The target is a DUF739 domain-containing protein from Eubacteriales, possibly just one domain of it: MNKQLLQSYIVKYDGNQKNLAEALGISLSRLNAKMNCYGGAEFTQSEMAFIKARYGLGDEEFNQIFFANLVS

The starting binder is a nanobody of 122 residues, numbered sequentially rather than by an antibody scheme: QVQLQESGGGLVQAGGSLRLSCAASGTIGRILMMGWYRQAPGKERELVASIERLGRILYADSVKGRFTISRDNAKNTVYLQMNSLKPEDTAVYYCAVFSRDDDDDDGISVYWGQGTQVTVSS

Predicted structure:
């Protein structure tokens, strides 16, 4: 996951991580853990699809955020 | 288990209107977003419009000003009013529902309708 790129979209469309966390129905602390991979925290495929829809991402933008150069 | 029932598709002349409906039923958790996608032959499925639990609405640029998404929370139903239809709007339209279904689940479930054909003749 490209954290810097995701953060740029968060700032652009939500202004801050708190608003994205509220939209996802999780705590800001939980979102931050996923953003930073603390304790192995990761976004699920369904959460990634939600973010894709929320920000209107195309497939290329989506892959650059979540699957850049690494097919993981 | 969640089931989505789509209706309202069909054949219409250019400039005409259709209204799609999608009713979600079953064991639905907390709905976070409902939306409409479409897929024309030989093209990828694309987002048409979405409406989030808190009221945020997004439209694809190609449908802005012509399509209106709305919902009825009491019925768990999302609608797509499609006006000023063009032949390029021809596609299979899919309803999608994003929900947090299980309190021990760290993610969101996505449910898809079976699709309804919209055909716009010139």
């Amino acid at each position: 996951m490209n954290k810097q790129l995701l953060q740029s979209y968060i700032v652009k469309y939500d202004g801050n991580q708190k608003n994205l966390a509220e939209a996802l129905g999780i705590s800001l602390s939980r979102l931050n853990a996923k953003m930073n991979c603390y304790g192995g925290a990761e976004f699920t495929q369904s959460e990634m699809a939600f973010i894709k829809a929320r920000y209107g991402l195309g497939d290329e933008e989506f892959n650059q955020i979540f699957f850049a150069n690494l097919v993981s | 288990q969640v089931q989505l029932q789509e209706s309202g598709g069909g054949l219409v002349q250019a400039g005409g209107s259709l209204r799609l409906s999608c009713a979600a039923s079953g064991t639905i958790g907390r709905i976070l977003m409902m939306g409409w996608y479409r897929q024309a032959p030989g093209k990828e499925r694309e987002l048409v419009a979405s409406i989030e639990r808190l009221g945020r609405i997004l439209y694809a640029d190609s449908v802005k000003g012509r399509f209106t998404i709305s919902r009825d929370n009491a019925k768990n139903t999302v609608y797509l009013q499609m006006n000023s239809l063009k032949p390029e709007d021809t596609a299979v339209y899919y309803c999608a529902v994003f929900s947090r279904d299980d309190d021990d689940d760290d993610g969101i479930s996505v449910y898809w309708g079976q699709g309804t054909q919209v055909t716009v003749s010139s």

The site is mostly helical. Target Leu24, Ala49, Phe50 and Ala53 offer a nonpolar surface, which the binder covers with Leu32 and Met33 of CDR1, framework Leu47, and Phe98 and Ile108 of CDR3. Charged groups pair up too: target Arg54 with binder Glu52, target Asp14 with binder Arg56, and target Arg30 and Lys34 with binder Asp106. All structures and binding effects here are computed, so read them as predictions rather than measurements. Each design is made from, and compared with, the best so far, called the incumbent.

The first design changes arginine 100 to phenylalanine in CDR3, and predicted affinity falls. Arg100 hydrogen-bonds to the backbone of target Leu24 and Gly25. The phenyl ring still rests against Gly25 but has no donor groups, and binder Arg56 also loses its bond to the backbone of target Arg54. Exposed backbone like this probably needs a polar partner.

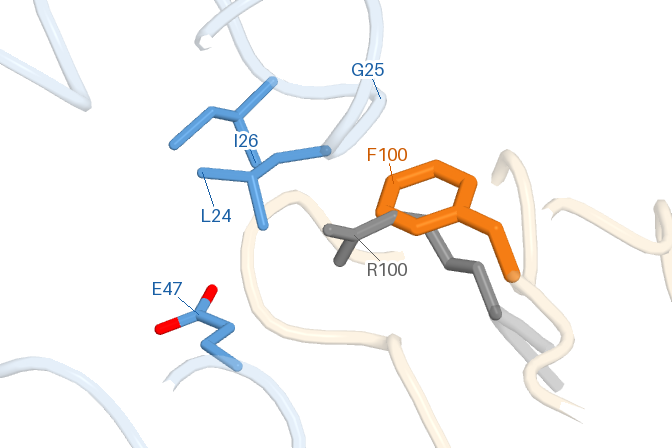
Arginine 100 (gray, the old side chain) to phenylalanine (orange, the new one), with target Leu24, Gly25 and Glu47 in blue. These views use one predicted model apiece and draw its polar contacts as dashes; the description keeps to bonds found in a majority of the models.

Changing glutamate 52 to tyrosine in CDR2 is expected to hurt. The tyrosine lies against target Phe50 and Arg54, but the salt bridge to Arg54 is gone, and binder Met33 loses its hold on target Phe50, Ala53 and Arg54. The ring seems to gain its contact by displacing a neighbor that already covers this surface.

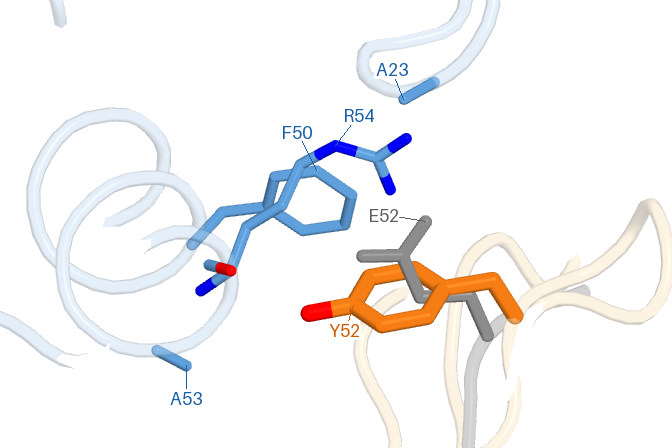
Glutamate 52 to tyrosine, beside target Phe50, Ala53 and Arg54.

With leucine 54 to phenylalanine, also in CDR2, the modelled interface improves. Either side chain only grazes target Glu22, so the benefit is probably indirect. Binder Arg30 and Arg53 gain hydrogen bonds to the backbone of target Gly25 and Glu22, respectively, and binder Arg100 forms a salt bridge with target Glu47. This design becomes the incumbent.

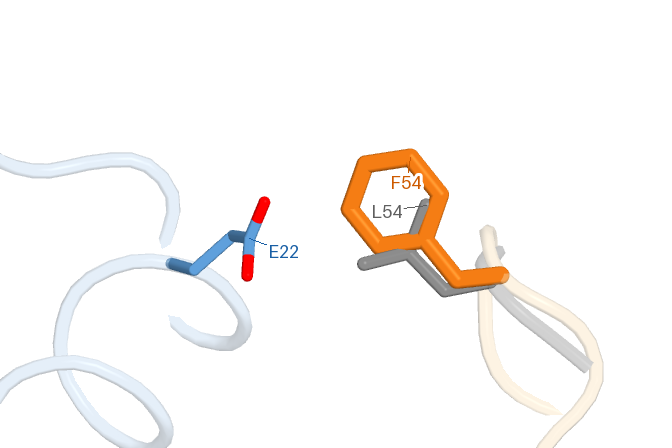
Leucine 54 to phenylalanine, near target Glu22.

The next design combines serine 50 to aspartate and arginine 53 to glycine in CDR2 with phenylalanine 98 to asparagine in CDR3. It comes out far behind in the prediction, with no reliable placement on the target. In the incumbent, Ser50 brushes target Ala53, Arg53 bonds to the backbone of target Glu22, and Phe98 covers target Ala49 and Phe50. Losing that aromatic cover is a plausible cause, though the edits cannot be separated.

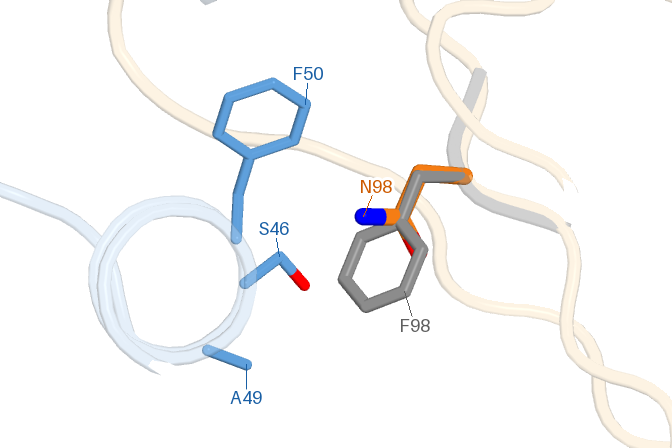
Phenylalanine 98 to asparagine, superimposed on the incumbent's pose, with target Ser46, Ala49 and Phe50.

Leucine 58 to aspartate, in CDR2, makes predicted affinity fall sharply. Leu58 sits against target Gly56, whereas the aspartate only skims target Ala53 and Arg54. Binder Met33 also loses contact with Arg54, and binder Arg100 its bond to target Gly25. A carboxylate is costly to strip of water and cannot donate hydrogen bonds to backbone carbonyls, which may explain the poor fit.

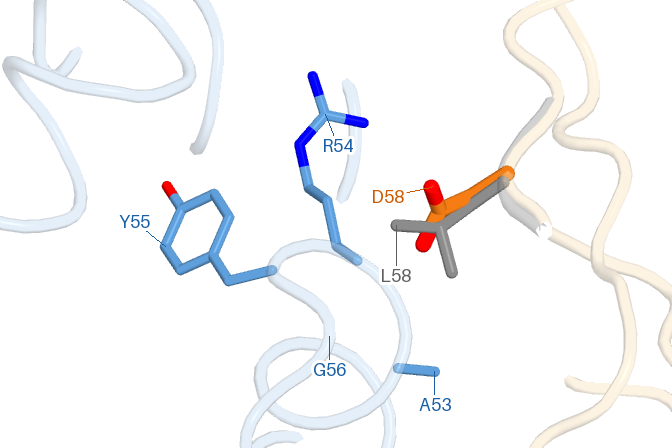
Leucine 58 to aspartate, alongside target Ala53, Arg54 and Gly56.

Pairing leucine 58 to asparagine with serine 109 to tyrosine leaves predicted affinity about the same, and the incumbent stays. Unlike aspartate, Asn58 has an amide donor, and it bonds to the backbone of target Ala53 and Arg54. That may offset the lost contact with target Gly56 and the separation of binder Met33 from Arg54. At position 109, in CDR3, neither side chain makes a lasting target contact.

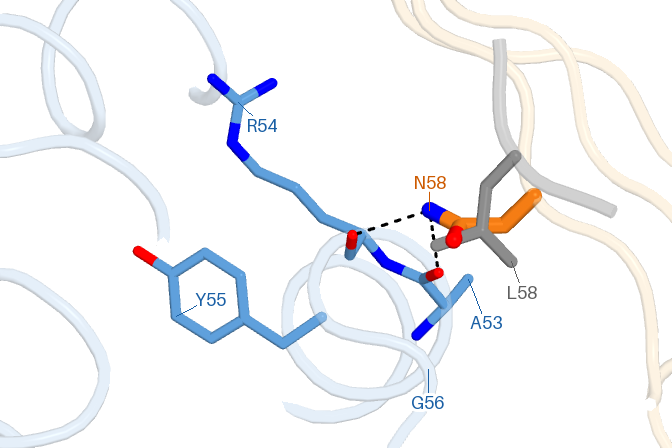
Leucine 58 to asparagine, with the target stretch from Ala53 to Gly56.

A design carrying arginine 53 to histidine in CDR2 and aspartate 104 to tyrosine in CDR3 is expected to be a much weaker binder. The shorter histidine gives up the bond to the backbone of target Glu22, while position 104 has no stable partner before or after. Binder Met33 also parts from target Arg54, and binder Asp106 loses its salt bridge to target Arg30. Either edit could be responsible for these scattered losses.

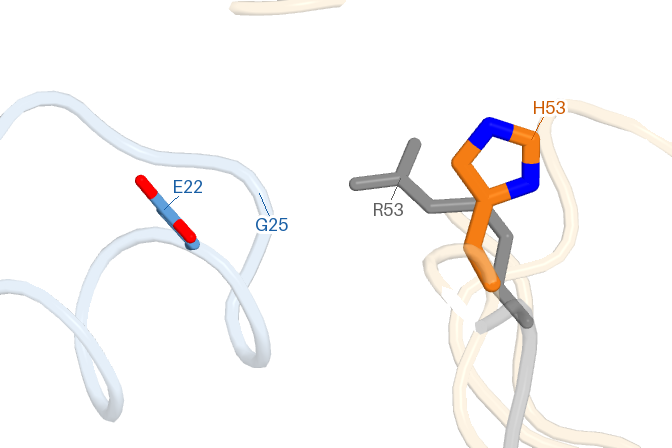
Arginine 53 to histidine, near target Glu22 and Gly25.

Leucine 32 to tyrosine in CDR1, together with aspartate 106 to histidine in CDR3, comes out level in the prediction and is not kept. Tyr32 stays on target Leu24 but trades Phe50 for Gly25. His106 abandons the salt bridges to target Arg30 and Lys34, but also removes a negative charge from beside target Glu47. Binder Arg30, Arg53 and Arg100 lose bonds to the target backbone, while the backbone of binder Val110 bonds to target Ser46. The contacts do not fully explain why so much loss costs so little.

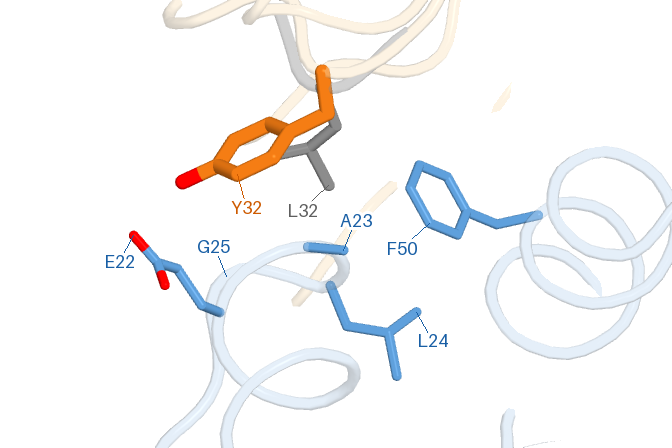
Leucine 32 to tyrosine, among target Leu24, Gly25 and Phe50.

On its own, leucine 58 to asparagine makes no clear difference to predicted affinity. Contact with target Gly56 again gives way to hydrogen bonds with the backbone of target Ala53 and Arg54. The exchange looks even, perhaps because those groups must first give up bonds to water. The incumbent keeps Leu58.

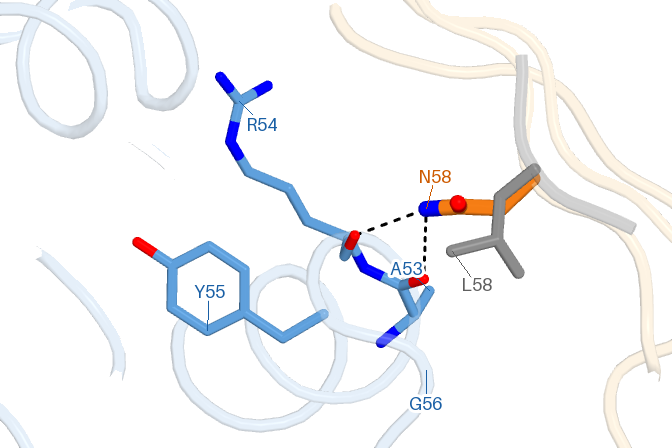
Leucine 58 to asparagine, beside target Ala53, Arg54, Tyr55 and Gly56.

With phenylalanine 54 to valine and arginine 56 to lysine in CDR2, plus phenylalanine 98 to aspartate in CDR3, the modelled interface deteriorates badly, and the binder cannot be placed with any certainty. In the incumbent, Phe54 only grazes target Glu22, but Arg56 pairs with target Asp14 and bonds to the backbone of target Tyr13 and Arg54, a network lysine would struggle to copy. Asp98 would put a charge against nonpolar target Ala49 and Phe50. Any of the three edits may contribute.

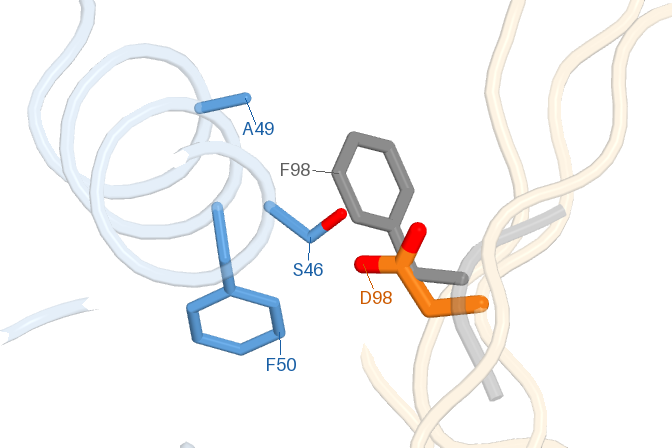
Phenylalanine 98 to aspartate, superimposed on the incumbent's pose, with target Ser46, Ala49 and Phe50.

When leucine 58 to asparagine is joined by serine 99 to glutamine and isoleucine 108 to leucine in CDR3, predicted affinity rises. Asn58 makes the same backbone bonds as before, and position 99 has no steady partner with either side chain. Leu108, like isoleucine, lies against target Ser46 and Glu47 and bonds to Ser46 through its backbone. Binder Arg30 and Arg100 actually lose bonds to target Gly25, so the contacts offer no clear explanation. Since Asn58 alone is neutral, the gain probably involves one or both CDR3 edits. All three pass into the new incumbent.

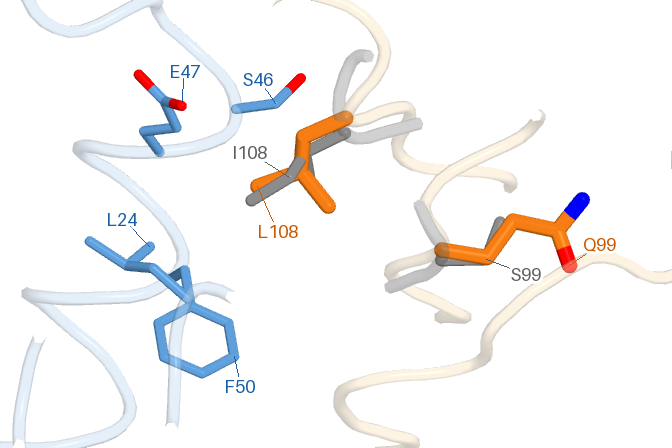
Isoleucine 108 to leucine and serine 99 to glutamine, with target Leu24, Ser46, Glu47 and Phe50.

The next design changes arginine 30 to lysine in CDR1, and phenylalanine 98 to proline and aspartate 106 to arginine in CDR3. It is expected to be a far weaker binder. Lys30, like the arginine it replaces, only brushes target Gly25. Pro98 leaves target Ala49 and hardly reaches Phe50, and Arg106 forfeits the salt bridges to target Arg30 and Lys34. Both the uncovered nonpolar patch and the charge reversal are plausible causes.

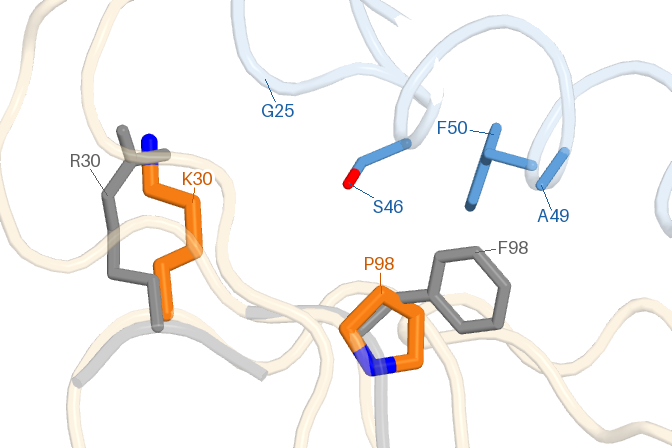
Phenylalanine 98 to proline and arginine 30 to lysine, with target Gly25, Ala49 and Phe50.

Leucine 108 to histidine, in CDR3, comes out behind in the prediction. The histidine keeps the backbone bond to target Ser46 and the contact with Glu47, but its side chain trades Ser46 for target Leu24, whose backbone it hydrogen-bonds. Binder Arg100 loses its own bond to Leu24 and its salt bridge to Glu47. The new hydrogen bond seems to come at a neighbor's expense.

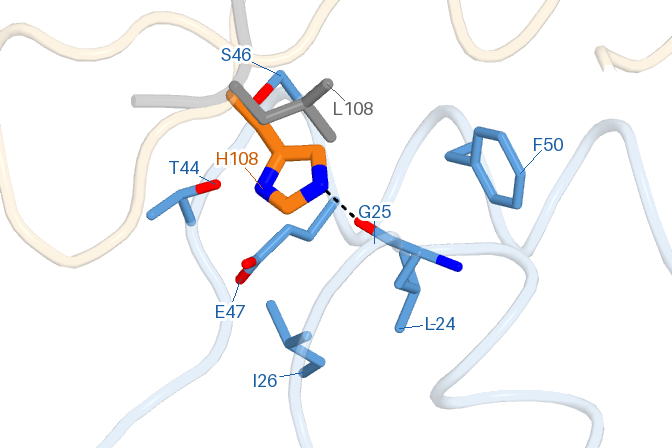
Leucine 108 to histidine, among target Leu24, Ser46, Glu47 and Phe50.

Combining arginine 30 to histidine in CDR1 with phenylalanine 98 to isoleucine and aspartate 105 to glutamine in CDR3 is expected to hurt. His30 drops a faint contact with target Gly25, and Ile98 holds target Phe50 but not Ala49. Gln105 still lies against target Arg30, without the aspartate's salt bridge. Binder Glu52 gains contact with Phe50, while binder Arg100 loses its pairing with target Glu47. Reduced nonpolar cover and lost charge pairs may share the blame.

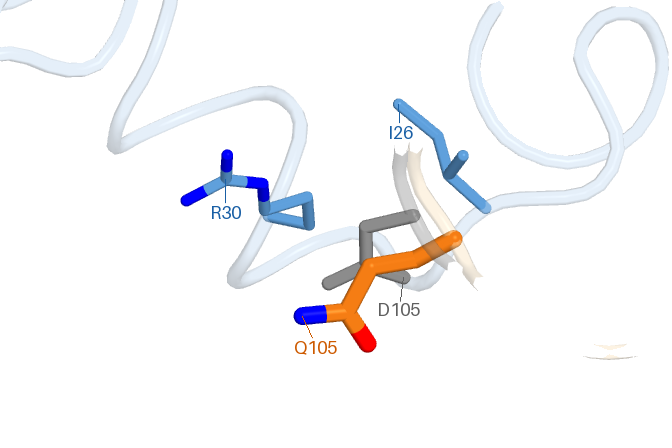
Aspartate 105 to glutamine, beside target Ile26 and Arg30.

Methionine 33 to arginine in CDR1, with glycine 107 to isoleucine in CDR3, makes predicted affinity fall steeply. Met33 spans target Phe50, Ala53 and Arg54, whereas Arg33 retains only Phe50. Position 107 has no lasting target contact either way. Binder Leu32 gains contact with target Gly25, and binder Glu52 and Leu108 with Phe50, but binder Arg53 loses its bond to target Glu22. A positive charge on a nonpolar patch next to target Arg54 is a likely problem, though replacing the flexible glycine could also strain CDR3.

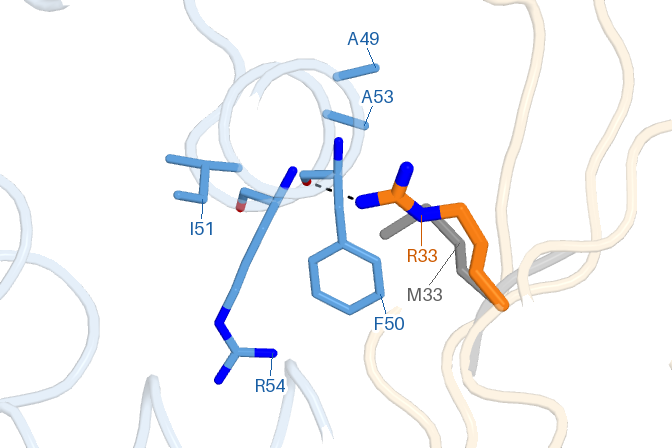
Methionine 33 to arginine, with target Phe50, Ala53 and Arg54.

Aspartate 105 to glutamate and valine 110 to leucine, both in CDR3, come out ahead in the prediction. The longer Glu105 gives up the salt bridge to target Arg30 but still lies against it, reaches target Ile26, and hydrogen-bonds to both the backbone and side chain of target Ser27. Leu110 only skims target Ser46 and Ala49, where valine rests on Ser46. Binder Arg30 regains its bond to target Gly25, and binder Leu108 meets target Phe50. The extra reach of glutamate may explain the gain, but neither edit is tested alone. Both enter the incumbent.

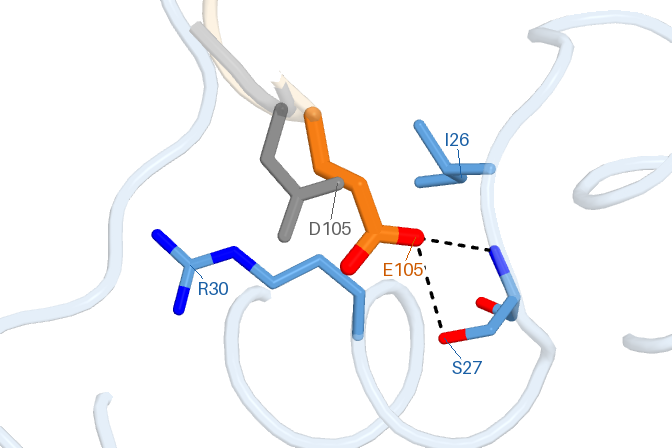
Aspartate 105 to glutamate, with target Ile26, Ser27 and Arg30.

After the edit of leucine 108 to asparagine, the modelled interface deteriorates severely. Asn108 bonds to target Thr44 but gives up the leucine's contacts with target Ser46, Glu47 and Phe50. The backbone bond to Ser46 passes to binder Leu110, and binder Arg30 loses its bond to target Gly25. As with histidine, a new hydrogen bond appears a poor exchange for a well-fitted aliphatic side chain.

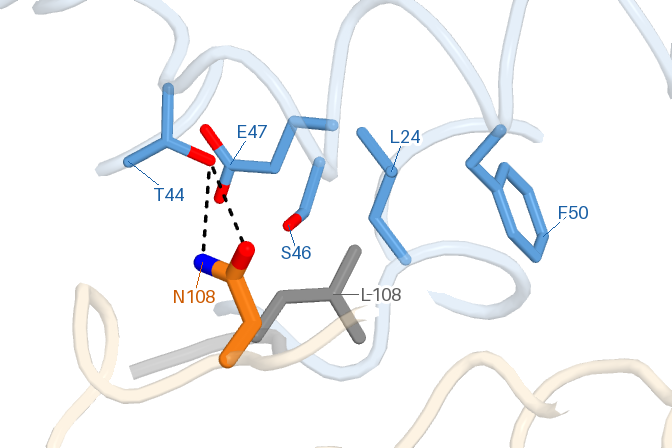
Leucine 108 to asparagine, among target Thr44, Ser46, Glu47 and Phe50.

The best design overall carries leucine 54 to phenylalanine, leucine 58 to asparagine, serine 99 to glutamine, aspartate 105 to glutamate, isoleucine 108 to leucine and valine 110 to leucine. Its interface is modelled with confidence, and it is expected to be a far stronger binder than the starting nanobody. Its sequence is: QVQLQESGGGLVQAGGSLRLSCAASGTIGRILMMGWYRQAPGKERELVASIERFGRINYADSVKGRFTISRDNAKNTVYLQMNSLKPEDTAVYYCAVFQRDDDDEDGLSLYWGQGTQVTVSS

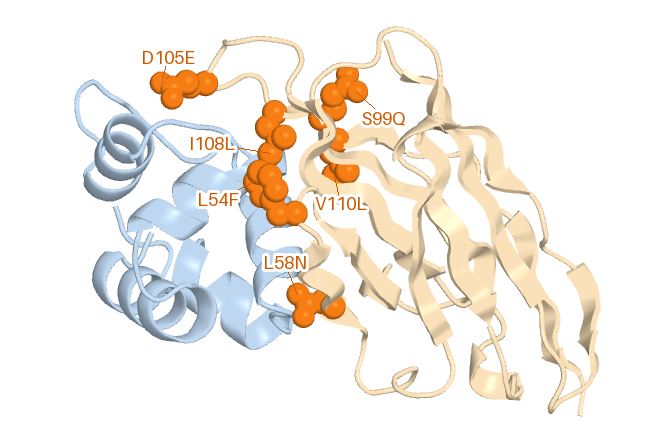
The final complex, with the target pale blue, the binder pale orange, and the side chains that differ from the start as orange spheres.

Against this target, the predictions favor nonpolar cover over target Ala49, Phe50 and Ala53, supplied by methionine at binder position 33, phenylalanine at 98 and an aliphatic residue such as leucine at 108. The evidence is most direct at 108, since 33 and 98 change only alongside other edits. Around that core they favor polar side chains that reach their partners: binder Glu52 for target Arg54, binder Arg56 for target Asp14, binder Arg53 for the backbone of target Glu22, binder Arg100 for target Leu24 and Glu47, and binder Glu105 for target Ser27. Phenylalanine is preferred to leucine at binder position 54, while 58 accepts leucine or asparagine. Binder Asp106 pairs with target Arg30 and Lys34, although one design loses those bridges without a net penalty.

The predictions disfavor charged or small polar residues over the nonpolar core, aspartate at 58, and aromatic rings in place of the charged side chains at 52 and 100. They also caution against a new contact that costs a neighboring residue its own.